# Shaping a minibinder against 8-oxo-dGTP diphosphatase

The target was 8-oxo-dGTP diphosphatase from Proteinivoraceae.

Target sequence: MIEVCAAIIIHEGRILIAQRPEGDSLENMWEFPGGKIEEGETPEQSLRREILEELGIEIIVGDFFSENIHKYPDKEIRLRSYLCSVVDGQPTNEFHQKIIWVPVAGLAEYLFAPADIPFIRKLETFAIDVD

Starting binder: SDEPEREFEEIIEELAEKKKPRLAFPIERLMEVLARVRDDEKAEELFNRFLEYMSTAPDKLAQYAPSLREAFEDVQAEKENQ

Every structure here was a computer model, and every effect on binding was predicted from those models rather than measured.

## Helix 2 and the loop before it

We begin with Lys20→Arg/Ala24→Ser in the binder. Lys20 had no steady partner, while Ala24 lay against the target's Ala108, joined by a backbone hydrogen bond. The mutant was predicted to outperform the starting design and became the template.

Arg20 formed a salt bridge with the target's Glu109. Ser24 kept the backbone bond, touched the target's Ile117, and hydrogen-bonded to the backbone at Tyr110 and Phe112. A small hydroxyl can satisfy backbone groups where space is tight, though either mutation may have supplied the gain.

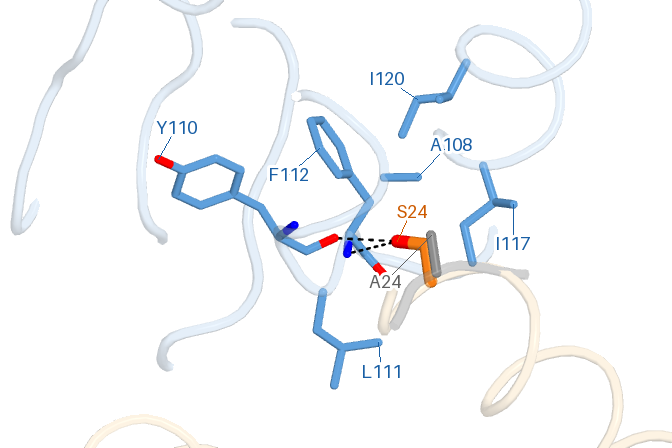
The binder's Ala24→Ser, with the old side chain gray, the new one orange, and target residues including Ala108, Tyr110, Phe112 and Ile117 blue. Here and below, any dashes link polar atoms that lie close in one sampled model; only those that persist from model to model count as bonds in the text.

## Helix 4 and the target's loops

Step 2 was Glu45→Arg/Gln63→Lys/Glu70→Tyr. Glu45 had no lasting contact, Gln63 hydrogen-bonded to the target's Gln19 and Asn28, and Glu70 to its Ser25 and Leu26. With these mutations, the binder was expected to bind far less tightly.

Arg45 found no partner, and Lys63 held only the target's Asn28. Tyr70 spread across the target's Ser25, Leu26, Tyr72 and Pro73 and hydrogen-bonded to its Asp74, while the binder's Tyr64 and Ala77 lost contacts. These exchanges did not readily explain so large a drop.

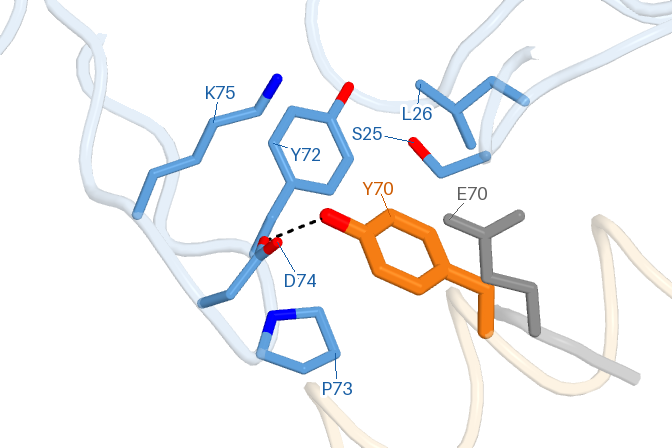
Glu70→Tyr near the target's Ser25, Leu26, Tyr72, Pro73 and Asp74.

Step 3 applied Gln63→Lys/Glu70→Tyr/Asp74→Gly to the same template, in which the binder's Asp74 rested on the target's Pro73. Predicted affinity stood above that of the template, and all three mutations were carried forward.

Tyr70 again bridged the two target loops, now also lying against the target's Asp74. Gly74 only grazed the surface, and the binder's Glu73 reached the target's Pro73. Removing the aspartate perhaps made room for the ring or eased repulsion from the target's own Asp74. But Arg45 was also absent this time, so glycine cannot take sole credit.

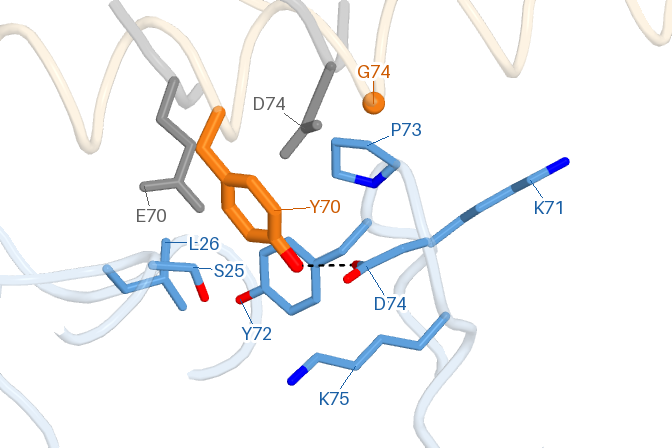
Glu70→Tyr/Asp74→Gly beside the target's Ser25, Leu26 and Lys71 through Lys75.

Step 4 tried Tyr70→Leu/Ala71→Leu/Gly74→Ala. Next to the bridging tyrosine, Ala71 merely brushed the target's Pro114, and Gly74 its Lys71 to Pro73. Following these mutations, the binder was predicted to bind more weakly.

Leu71 nestled among the target's Leu26, Met29, Tyr72 and Pro114, and Ala74 met its Pro73. Leu70, however, hardly reached the target. The added hydrophobic contact apparently could not repay the loss of the ring and its hydroxyl.

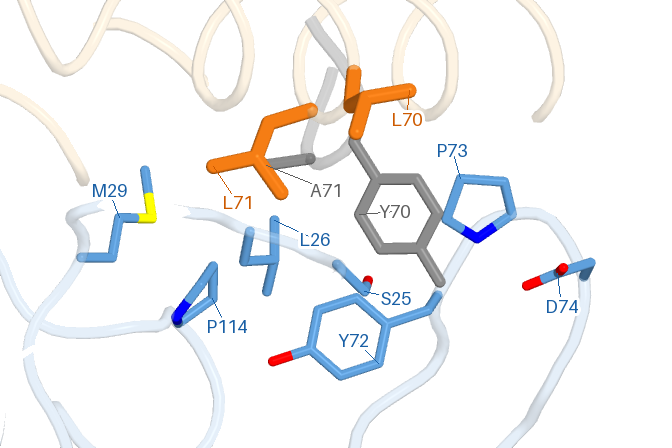
Tyr70→Leu/Ala71→Leu with the target's Leu26, Met29, Tyr72, Pro73 and Pro114.

## Across both contact helices

Step 5 paired Phe25→Tyr/Tyr70→Met. Phe25, on helix 2, sat among the target's Ala108, Ile117, Ile120, Arg121 and Glu124, while Tyr70 spanned the loops. In the prediction, the template remained by far the better binder.

Tyr25 gained a hydrogen bond to the target's Glu124 but left Ile120. Met70 touched only the target's Leu26 and Pro73. Both sites had given up nonpolar contact, so both may have contributed.

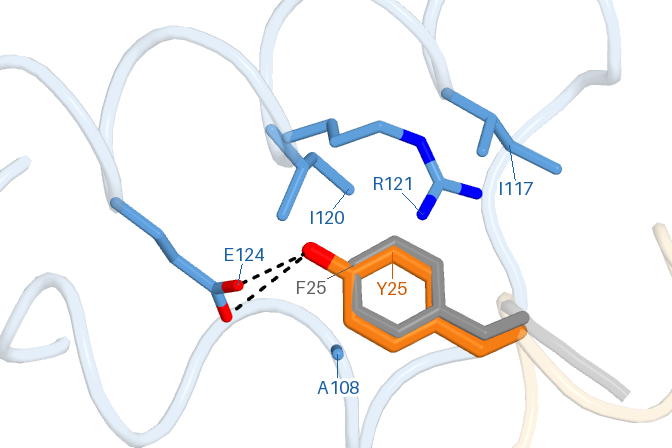
Phe25→Tyr among the target's Ala108, Ile117, Ile120, Arg121 and Glu124.

Step 6 was Arg20→Ile/Glu28→Asp/Ser67→Asp. Arg20 and Glu28 formed salt bridges with the target's Glu109 and Arg121. Ser67 fitted against its Leu26 and Met29 and hydrogen-bonded to the backbone of its Glu27. The mutant was expected to bind far less tightly.

The model could not place this binder reliably, so any explanation is tentative. Isoleucine cannot form a salt bridge, and a carboxylate at 67 would probably sit poorly among nonpolar side chains near an acidic residue.

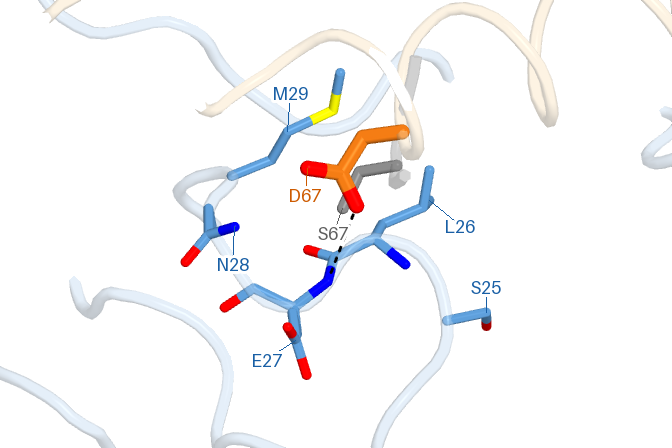
Ser67→Asp beside the target's Ser25 through Met29.

In step 7 we come to Arg22→Leu/Leu23→Phe/Glu28→Lys. Arg22 paired with the target's Glu124, and Glu28 with its Arg121. Leu23 touched its Leu111 and made a backbone bond to its Ala108. Computed affinity fell far below the template's.

Both salt bridges and the backbone bond disappeared. Leu22 had no regular partner, Phe23 leaned on the target's Glu109, and Lys28 kept only Ile117. Bringing a positive charge toward the target's Arg121 probably added to the cost.

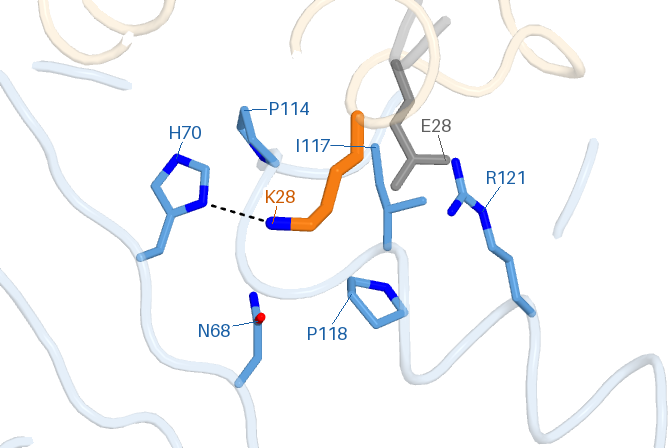
Glu28→Lys near the target's Pro114, Ile117, Pro118 and Arg121.

Step 8 combined Phe25→Gln/Leu68→Arg/Gly74→Glu. Phe25 covered the patch around the target's Ile117 and Ile120, Leu68 lay on its Met29 and Leu111, and Gly74 skimmed its Pro73 loop. This binder was predicted to bind far more weakly.

No trustworthy arrangement of the complex emerged. Polar and charged groups had replaced two hydrophobic contacts, a plausible cause, and an acid had returned to position 74.

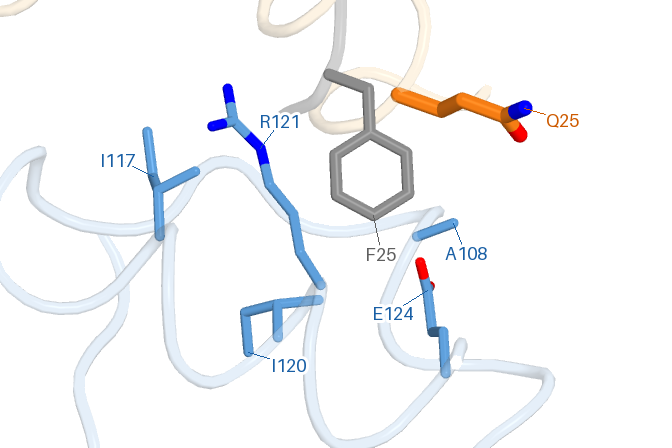
Phe25→Gln facing the target's Ala108, Ile117, Ile120, Arg121 and Glu124.

## The charged edges

Step 9 introduced Phe25→Lys/Glu28→Asp/Asn81→Ala. Phe25 and Glu28 both contacted the target's Ile117 and Arg121, while Asn81 scarcely reached its Lys71. The template was predicted to be much the better binder.

Asp28 preserved the salt bridge, and Ala81 remained marginal. Lys25 paired with the target's Glu124 but abandoned the hydrophobic patch, and the binder's Ser24 lost its backbone bond to the target's Ala108. An ion pair seemed a poor substitute for the aromatic ring.

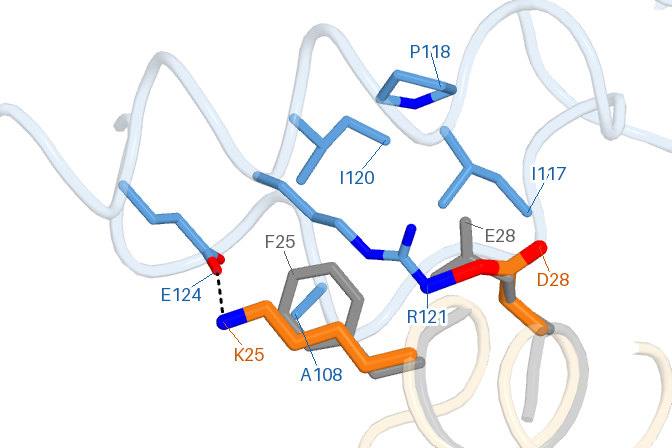
Phe25→Lys/Glu28→Asp with the target's Ile117, Ile120, Arg121 and Glu124.

Step 10 was Arg20→His/Asn81→Glu, altering the partner of the target's Glu109 and the faint contact with its Lys71. The binder was expected to bind about as tightly as before, and the template was retained.

His20 made no stable contact, whereas Glu81 formed a salt bridge with the target's Lys71. The lost and gained bridges may have cancelled, or neither may have mattered much.

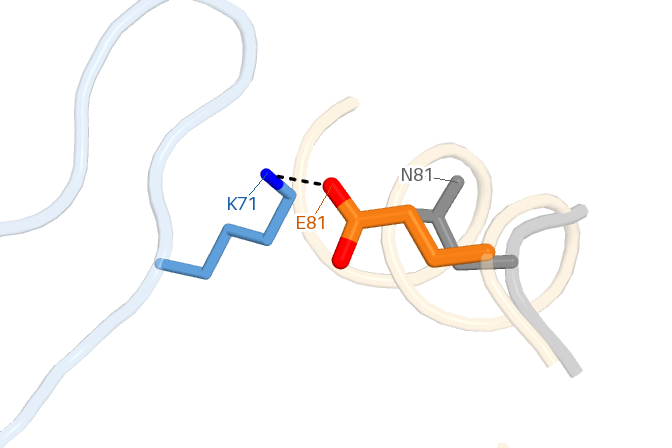
Asn81→Glu beside the target's Lys71.

Step 11 tried Leu23→Phe/Phe25→Tyr/Glu28→Arg, at residues that met the target's Leu111, its Ile120 patch and its Arg121, respectively. Predicted affinity stood below the template's.

Phe23 kept its backbone bond but lost the target's Leu111. Tyr25 hydrogen-bonded to the target's Glu124 and Arg121 backbone, again leaving Ile120. Arg28 lay on the target's Ile117 and Pro118 with no salt bridge. The new hydrogen bonds apparently did not cover those losses.

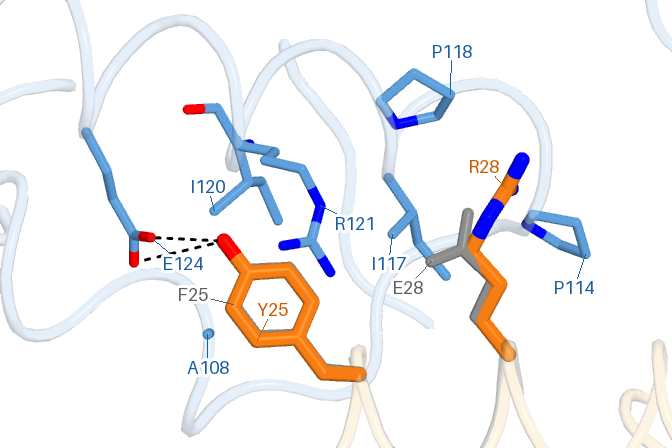
Phe25→Tyr/Glu28→Arg near the target's Ile117, Pro118, Ile120, Arg121 and Glu124.

## Around the target's Pro73

Step 12 was Tyr70→Arg/Ala77→Asp. Tyr70 bridged the target's Leu26 and Pro73 loops, and Ala77 lightly touched its Lys71. Following these mutations, modelled binding was far weaker.

Arg70 engaged only the target's Ser25, forming no salt bridge with the nearby Asp74, and Asp77 just brushed the target's Pro73. The likely cost was losing the ring's broad contact with both loops.

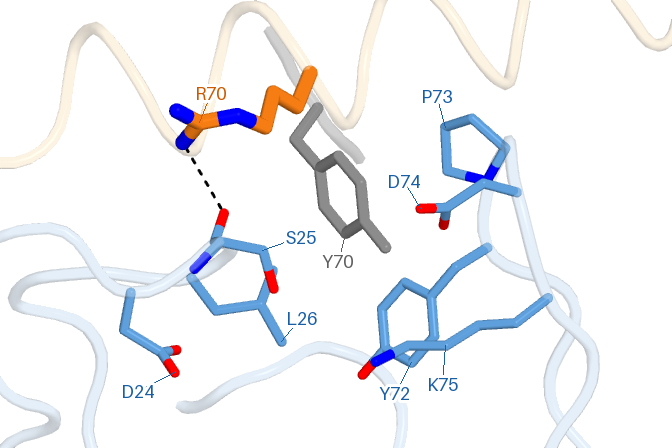
Tyr70→Arg among the target's Ser25, Leu26, Tyr72, Pro73 and Asp74.

Step 13 made Arg20→Tyr/Ala77→Tyr, replacing the partner of the target's Glu109 and the alanine near its Lys71. The template was predicted to remain the better binder.

Tyr77 settled against the target's Lys71, but Tyr20 found nothing to hold. As in step 10, the Glu109 bridge was gone, this time with no new ion pair to offset it.

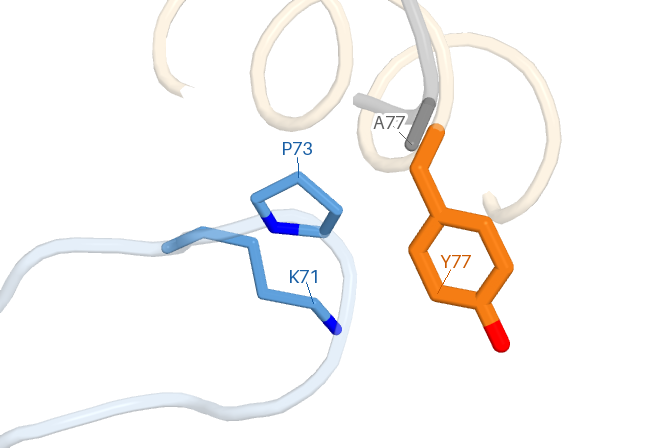
Ala77→Tyr with the target's Lys71 and Pro73.

Step 14 combined Tyr70→Ser/Glu73→Gln, two binder residues that both rested on the target's Pro73. The mutant was expected to bind far less tightly.

Gln73 preserved that contact, but Ser70 barely reached the target's Ser25 and Pro73. Serine has a hydroxyl, yet was presumably too short to stand in for tyrosine.

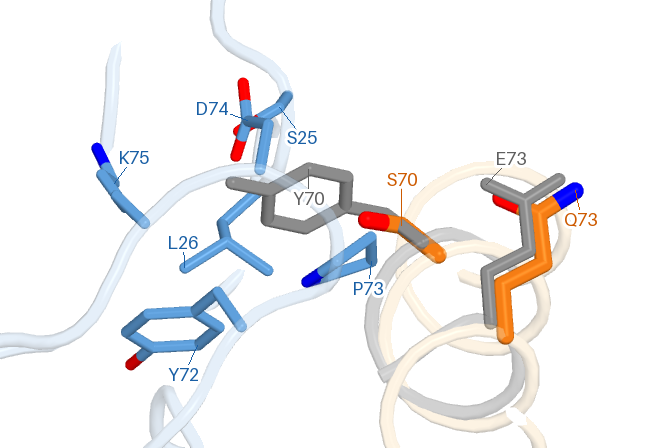
Tyr70→Ser/Glu73→Gln facing the target's Ser25, Leu26, Tyr72, Pro73 and Asp74.

## Around the target's Met29

Step 15 was Ile27→Phe/Glu73→Ala/Ala77→Gln. Ile27 touched only the target's Leu111, Glu73 lay on its Pro73, and Ala77 grazed its Lys71. Computed affinity rose above the template's, and this design took its place.

Phe27 reached the target's Met29, Leu111, Pro114 and Ile117, plausibly filling a hydrophobic space that isoleucine had left open. Ala73 stayed on the target's Pro73, Gln77 hydrogen-bonded to that proline's backbone, and the binder's Glu78 paired with the target's Lys71. Their separate contributions were not resolved.

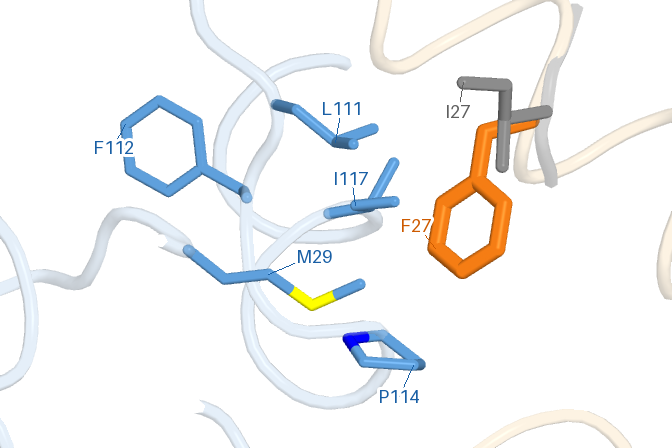
Ile27→Phe among the target's Met29, Leu111, Pro114 and Ile117.

Step 16 tried Ser67→Gln/Ala73→Ser. Ser67 sat against the target's Leu26 and Met29, bonded to its Glu27 backbone, and Ala73 touched its Pro73. This binder was predicted to bind far more weakly.

Ser73 kept its contact. Gln67 still touched the loop but lost the hydrogen bond, and the binder's Lys63 lost its backbone bond to the target's Asn28. The longer side chain probably disturbed a close fit.

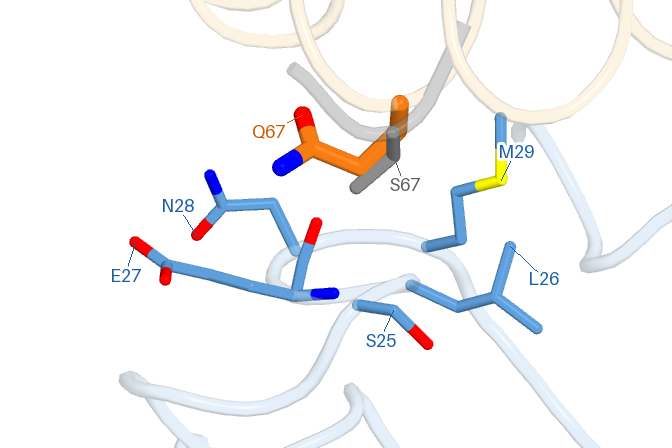
Ser67→Gln beside the target's Leu26, Glu27, Asn28 and Met29.

## The interface as a whole

The best design came from step 15 and also carried the mutations of steps 1 and 3. It had a confidently modelled interface and was predicted to bind far better than the start.

Final binder: SDEPEREFEEIIEELAEKKRPRLSFPFERLMEVLARVRDDEKAEELFNRFLEYMSTAPDKLAKYAPSLRYAFAGVQQEKENQ

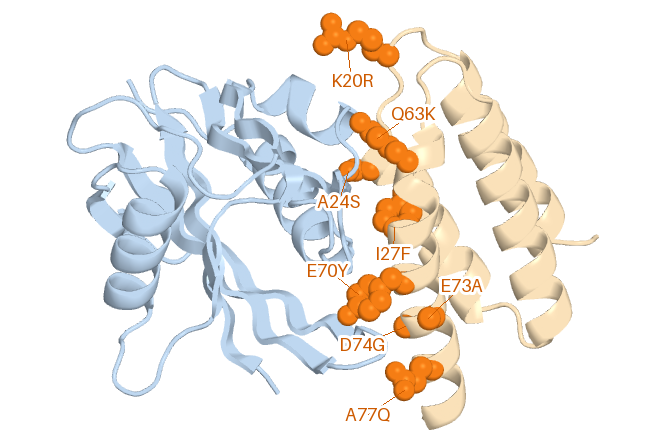
The final complex, with the target pale blue, the binder pale orange, and side chains that differ from the start as orange spheres.

What did this target want? Mutations always came in groups, so the lessons are inferences. On helix 2, the predictions favored Phe25 and Phe27 over the target's hydrophobic surface, from Met29 and Leu111 to Ile117 and Ile120, with Leu23 and a small Ser24 bonded to the target's backbone. Around these they favored complementary charges: Arg20, Arg22 and Glu28, facing the target's Glu109, Glu124 and Arg121.

On helix 4, they favored Tyr70 bridging the two target loops, in company with Gly74, and a compact Ser67. The binder's Tyr64 and Leu68 covered the target's Met29, while Gln77 and Glu78 held its Pro73 and Lys71.

The predictions argued against polar replacements for the binder's Phe25, a positive charge at 28, a larger or acidic residue at 67, and giving up Tyr70. A new salt bridge or hydrogen bond was not enough where the design also surrendered broad aromatic contact.